The surface this nanobody covers is mostly loop. It combines the start of the target chain, a strand edge with the long loop after it, and a second loop further along, with a few helix residues at the rim. Much of it is greasy, broken up by polar side chains and exposed backbone. The target is 6-pyruvoyl tetrahydrobiopterin synthase, an enzyme of tetrahydrobiopterin synthesis.

Target sequence: MSLPIVYITRKESFSACHRLHSKTLSDAENQEIFGKCNHINGHGHNYTVEVVLKGPVDPVTGMVMNLVVLKQHMKECIMDVMDHKNIDLDVPYFKDKVSTAENIAIFIWKQLEEKLSKGLLYEIKLHETDKNIVSYKGE
Starting nanobody sequence: EVQLVESGGGLVQAGGSLRLSCVASGIDISNDAMAWYRQPPGNERDWVATILGGETYYADSVKGRFTVSRDNAKNTLYLQMNSLEPEDTATYYCWDIDNGIWGQGTLVTVSS

Residues are numbered straight along each chain as shown, not by an antibody scheme. Every structure and every outcome below comes from computation; nothing here has been measured at the bench.

In the starting model, the binder's framework residues Tyr37 and Trp47 lie against the target's Leu3, with Tyr37 also hydrogen bonding to target Asp58. Binder Asp46 reaches the backbone of target Ser2. In CDR2, Thr50 hydrogen bonds to Asp58, and both Thr50 and Tyr57 touch target Val60. CDR3 covers the rest: Trp95 on Leu120, Ile97 on Asp58 and Met63, Asp98 on Asn66, and Ile101 on Leu116. Gly100 pairs backbone to backbone with Ser117, and framework Trp102 sits nearby on Pro56 and Ser117.

The first variant carries G53K, in CDR2. It outperforms the starting design in silico, so Lys53 enters the working design. Neither the old glycine nor the new lysine has a lasting contact with the target, so the contacts don't explain the gain. A general effect of the added positive charge is possible, but that is a guess.

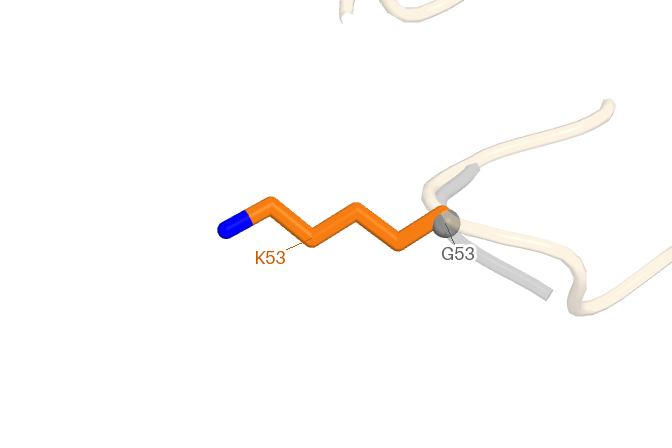
Close-up of G53K, with the old side chain in gray and the new one in orange; no target residue, which would be blue, is close enough to be drawn. In every panel, a dashed line is a polar contact in that particular model; a bond that most other predictions lack is treated as absent in the text.

Next comes N99V, near the tip of CDR3. This variant is computed to be unfavorable, and Asn99 stays. Asn99 lightly brushes the target's Met65, Val69, His73, Lys115 and Leu116. For Val99 the model settles on no reliable placement, so its contacts can't be compared. Perhaps losing a polar side chain hurts beside His73 and Lys115, even with greasy neighbors close by.

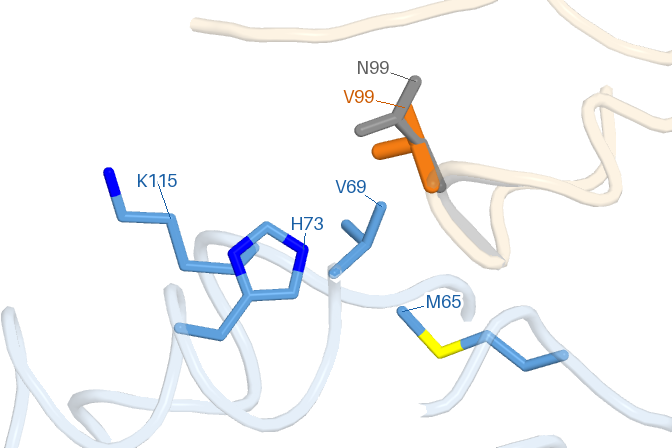
Close-up of N99V beside target residues Met65, Val69, His73 and Lys115.

Another variant pairs D28T in CDR1 with D98N in CDR3. Together they underperform the working design in silico, and neither is kept. Residue 28 is clear of the target before and after. At 98, aspartate both hydrogen bonds to and rests against target Asn66, while asparagine keeps only the touch. Loss of the negative charge may matter, but this pair can't show which change is responsible.

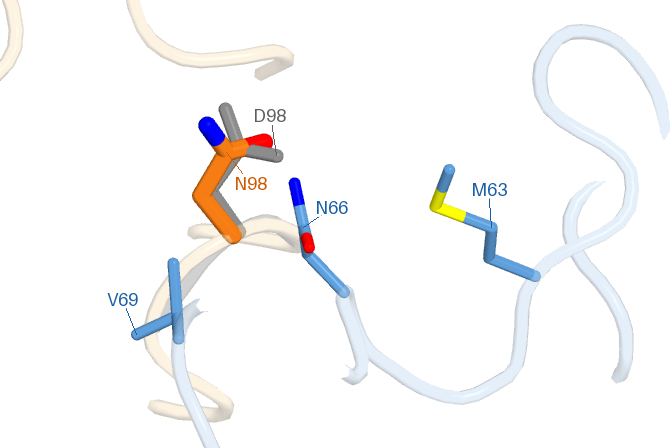
Close-up of the D98N change, with target residues Met63, Asn66 and Val69.

Y57I in CDR2 and G100D in CDR3 arrive together in the following variant. It is computed to be strongly unfavorable, so the working design keeps Tyr57 and Gly100. Tyr57 lies on target Val60, and Gly100 shares a backbone-to-backbone hydrogen bond with target Ser117. Neither replacement gets a dependable position in the model. Gly100 may have little room for any side chain, but the two effects remain entangled.

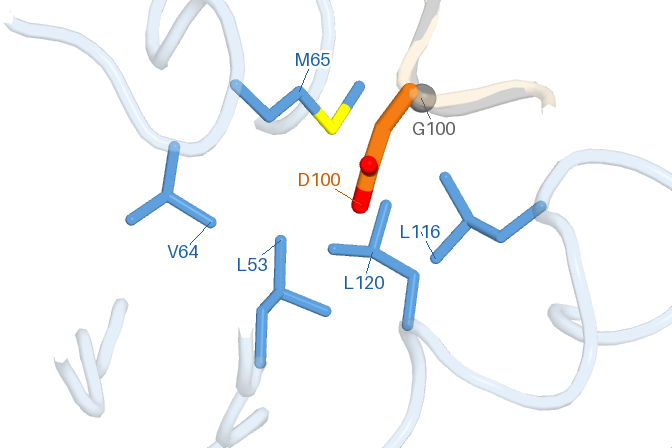
Close-up of G100D, laid onto the earlier design's pose, near target residues Leu53, Val64, Met65, Leu116 and Leu120.

G100F puts a large aromatic ring at that same CDR3 position, this time alone. The variant underperforms in silico and is dropped. Gly100 again starts from its backbone pairing with Ser117, and Phe100 has no trustworthy placement. Since this is a single change, the predicted loss belongs to it, and the likeliest reason is size: glycine has no side chain to accommodate.

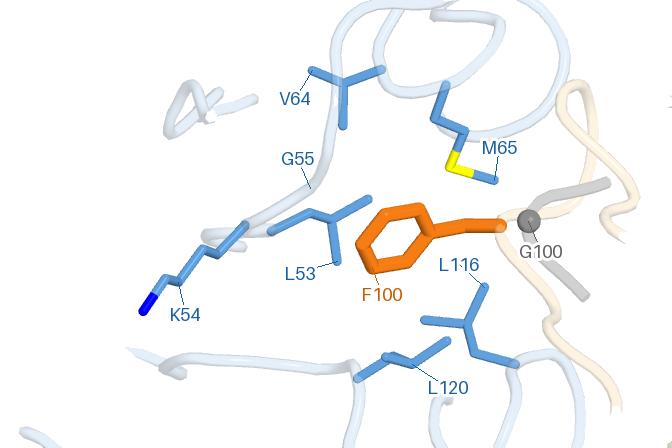
Close-up of G100F, with target residues Leu53, Lys54, Gly55, Val64, Met65, Leu116 and Leu120.

With N99G, the CDR3 tip loses its side chain altogether. That is computed to be unfavorable, and Asn99 remains. Gly99 still grazes Met65, His73, Lys115 and Leu116 on the target, but no longer reaches Val69. The probable cost is the missing polar side chain, which N99V also removes.

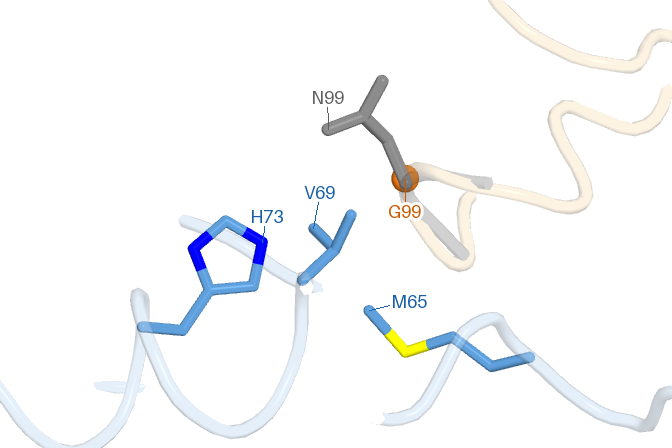
Close-up of N99G beside target residues Met65, Val69 and His73.

N99K places a long, positively charged side chain at the same spot. This variant outperforms the working design in silico, and Lys99 is carried forward with Lys53. Lys99 lightly touches the same five target residues as Asn99, so its own contact list doesn't account for the gain. Around it, Asp98 takes over from Ile97 in a backbone pairing with target Asn66, and Trp102 trades Pro56 for Gly119 and Leu120. A longer side chain that stays polar may suit this mixed patch, though target Lys115 is also positive, so simple charge attraction is not an obvious explanation.

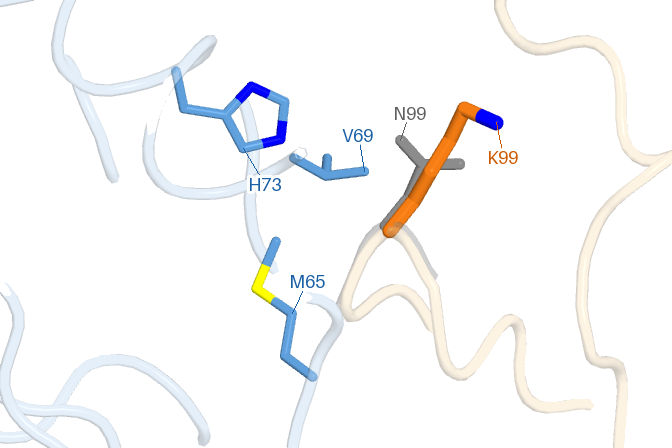
Close-up of N99K beside target residues Met65, Val69 and His73.

S30R adds an arginine in CDR1. The result is computed to be neutral, about level with the working design, and Ser30 is retained. Neither side chain settles against the target. The simplest inference is that this position is too remote for its chemistry to count for much.

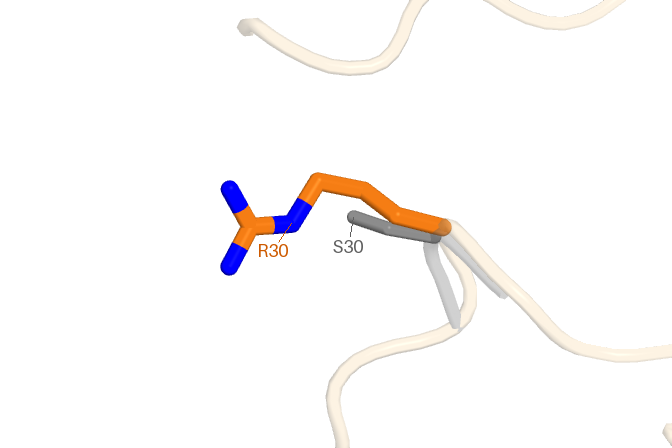
Close-up of S30R; no target residue is close enough to be drawn.

T50I in CDR2 and G100L in CDR3 make up the next variant. It underperforms by a wide margin in silico, and both changes are discarded. Thr50 hydrogen bonds to target Asp58 and touches Val60; Gly100 holds its backbone link to Ser117. The model places neither new residue reliably. Isoleucine cannot offer threonine's side-chain hydrogen bond, which may contribute, but the share belonging to each change is unknown.

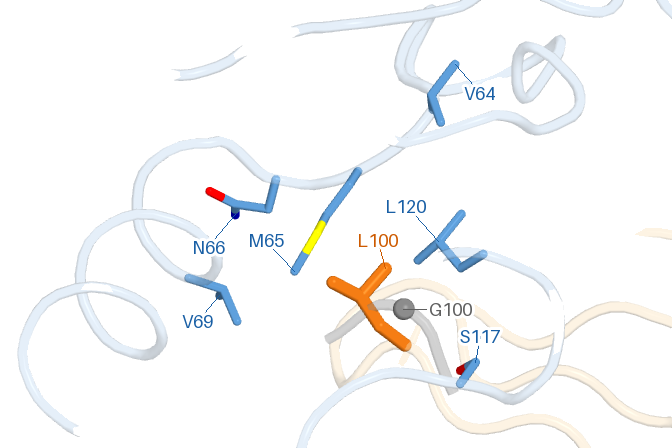
Close-up of G100L, with target residues Val64, Met65, Asn66, Val69, Ser117 and Leu120.

I97V shortens a greasy CDR3 side chain slightly. Small as it looks, the change is computed to be strongly unfavorable, and Ile97 stays. Val97 keeps Asp58 and Met63 and even adds target Thr61. Nearby, Trp95 moves from Pro56 to Leu120, while Trp102 gives up Gly119 and Leu120 for Pro56. The smaller side chain may fill the space less well, but the contacts alone don't explain so large a drop.

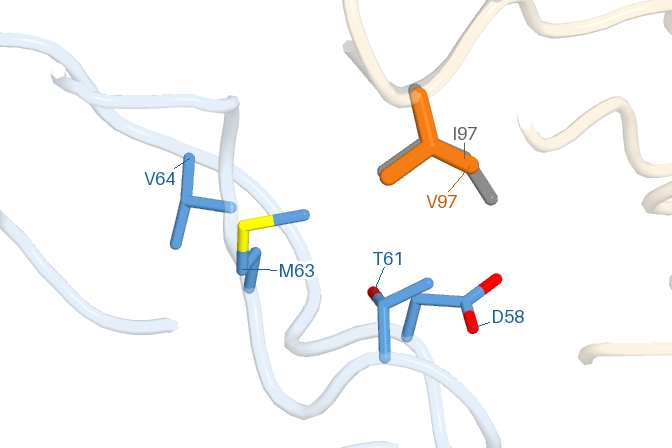
Close-up of I97V beside target residues Asp58, Thr61, Met63 and Val64.

D98E lengthens the acidic side chain in CDR3 and keeps its charge. It comes out roughly even with the working design in silico, so Asp98 is not replaced. Glu98 keeps the backbone pairing with target Asn66 and still rests on it, but loses the side-chain hydrogen bond. Binder Asp46 also lets go of the Met1 backbone. Retaining the negative charge may offset those losses.

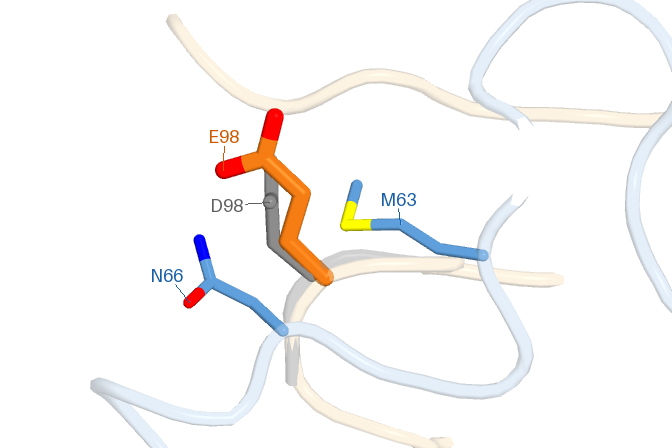
Close-up of D98E beside target residues Met63 and Asn66.

L52F in CDR2 is paired with I101S in CDR3. The variant is computed to be strongly unfavorable, and neither change is adopted. Leu52 only skims target Thr61, and Phe52 has no lasting contact. Ile101 sits on target Leu116, whereas Ser101 merely grazes Ser117. Swapping a greasy side chain for a small polar one beside a leucine is a plausible cause, though the pair does not isolate it.

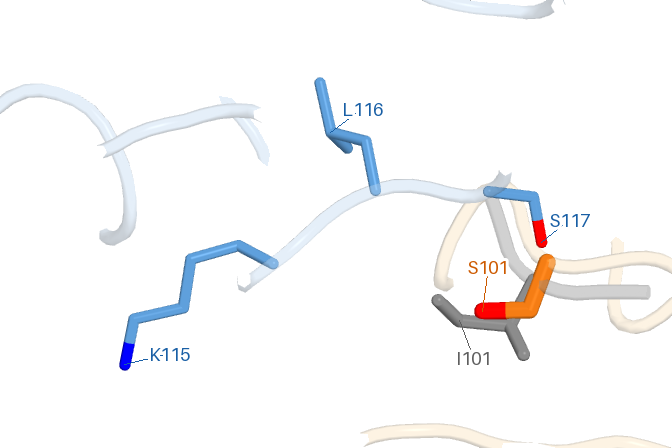
Close-up of I101S, with target residues Lys115, Leu116 and Ser117.

D98L replaces the CDR3 aspartate with a greasy side chain. It falls far behind the working design in silico and is rejected. Asp98 has a backbone pairing, a side-chain hydrogen bond and close packing, all with target Asn66. Leu98 has no reliable modelled position. Leucine has neither charge nor hydrogen-bonding ability in its side chain, a likely mismatch for a polar asparagine.

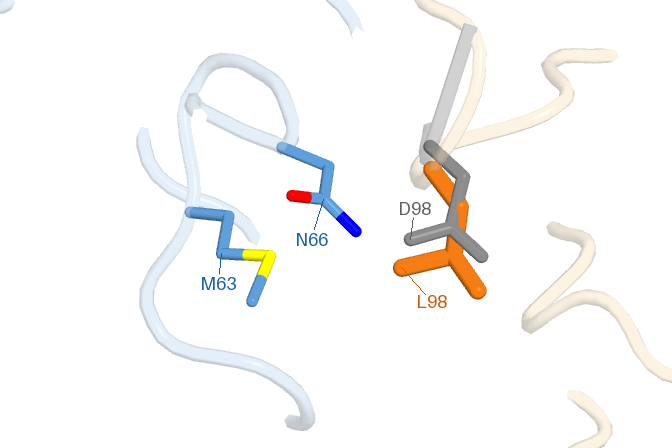
Close-up of D98L beside target residues Met63 and Asn66.

D98N returns, now alone and alongside Lys99. The variant is computed to be strongly unfavorable, so Asp98 holds its place. Asn98 only skims Met65, Asn66 and Val69, and both of aspartate's hydrogen bonds to Asn66 are gone. Ile97 picks up a backbone pairing with Asn66, but that does not rescue the prediction. Asparagine is close to aspartate in size but uncharged, so the negative charge itself looks valuable, in keeping with the even result for D98E.

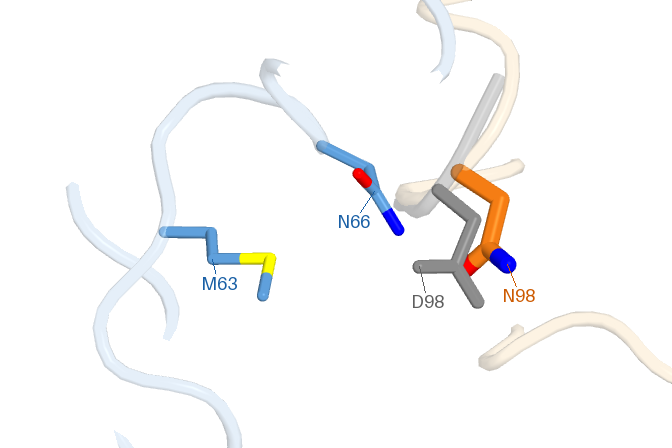
Close-up of D98N beside target residues Met63 and Asn66.

Y57P in CDR2 is combined with K99R in CDR3. The pair outperforms the working design in silico, and both changes are carried forward. Pro57 still rests on target Val60, and Arg99 brushes the same five residues as Lys99. Elsewhere, binder Arg45 gains a backbone pairing with target Leu3, and Thr50 now packs against Asp58 too. Arginine preserves the length and positive charge at 99, while proline may stiffen the CDR2 backbone; which change helps more is unresolved.

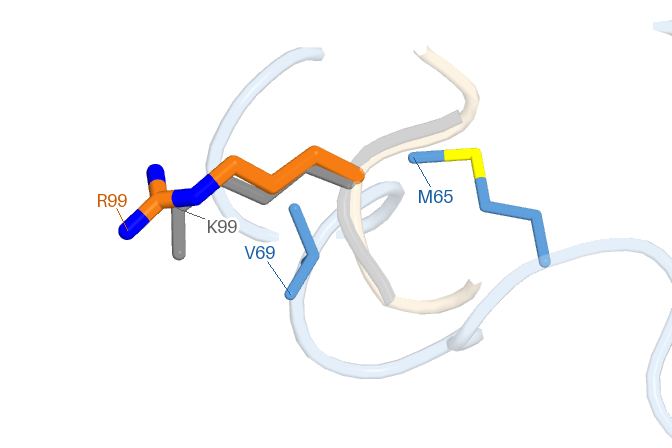
Close-up of K99R beside target residues Met65 and Val69.

I101Y puts a bulky aromatic ring with a hydroxyl group in CDR3. It underperforms in silico, and Ile101 is kept. On paper Tyr101 gains plenty: it touches Lys115, Leu116 and Ser117, and its side chain hydrogen bonds to the backbone of Lys115. Those extra contacts don't translate into a better prediction, perhaps because the larger ring fits less comfortably than isoleucine.

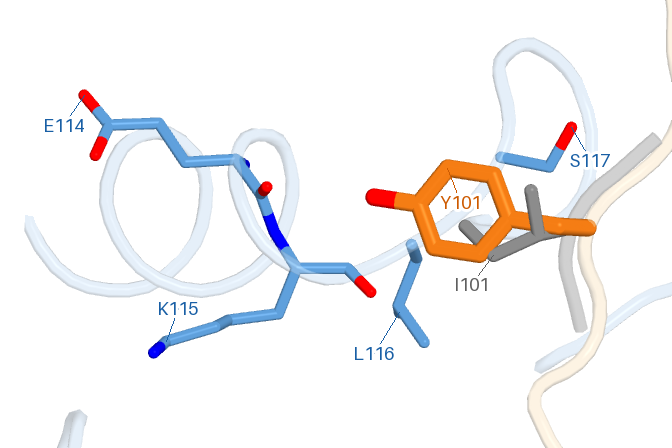
Close-up of I101Y, with target residues Glu114, Lys115, Leu116 and Ser117.

The best design overall is therefore the starting nanobody with G53K, Y57P and N99R. It outperforms the start by a wide margin in silico, with moderate confidence in its modelled interface.

Best design sequence: EVQLVESGGGLVQAGGSLRLSCVASGIDISNDAMAWYRQPPGNERDWVATILKGETPYADSVKGRFTVSRDNAKNTLYLQMNSLEPEDTATYYCWDIDRGIWGQGTLVTVSS

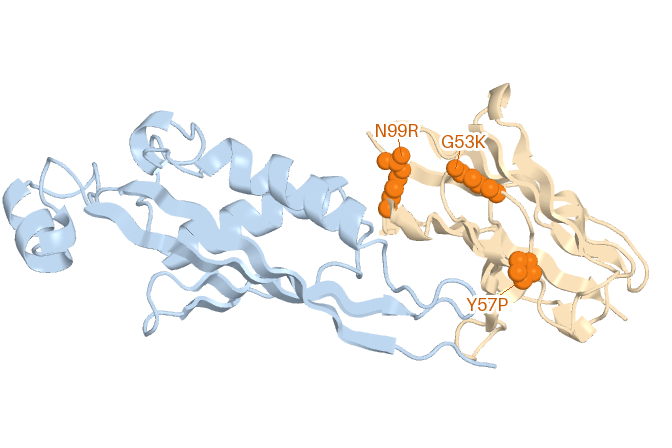
The whole final complex, with the target in pale blue, the binder in pale orange and the side chains that differ from the start as orange spheres.

So what does this target want from a binder? The predictions favor a CDR3 that alternates greasy and polar roles. Position 97 wants isoleucine against Met63 and Asp58; even valine is predicted to cost a lot. Position 98 wants a negative charge facing Asn66: aspartate and glutamate come out about level, while asparagine and leucine fall well behind. Position 99 favors a long, positively charged side chain near Met65, Val69 and His73. Lysine beats asparagine there, valine and glycine lose to it, and arginine does well, though only alongside Y57P.

Position 100 is best left as glycine, pairing with the Ser117 backbone. Phenylalanine alone is unfavorable, and aspartate and leucine appear only in failing pairs. At 101, isoleucine on Leu116 is the safest choice: tyrosine is worse despite more contacts, and serine is suspect, though tested only with L52F.

Around that core, Tyr37, Trp47 and Thr50 hold the Leu3, Asp58 and Val60 side of the interface. The first two were never varied, and T50I was seen only with G100L, so keeping all three is the cautious choice rather than a proven rule. Proline at 57 keeps the Val60 contact and looks acceptable, with its separate benefit unknown. Lysine at 53 is favored without a visible contact, while arginine at 30 makes little difference. Above all, avoid neutralizing 98, trimming 97 or adding bulk at 100, and don't assume that more contacts mean stronger predicted binding.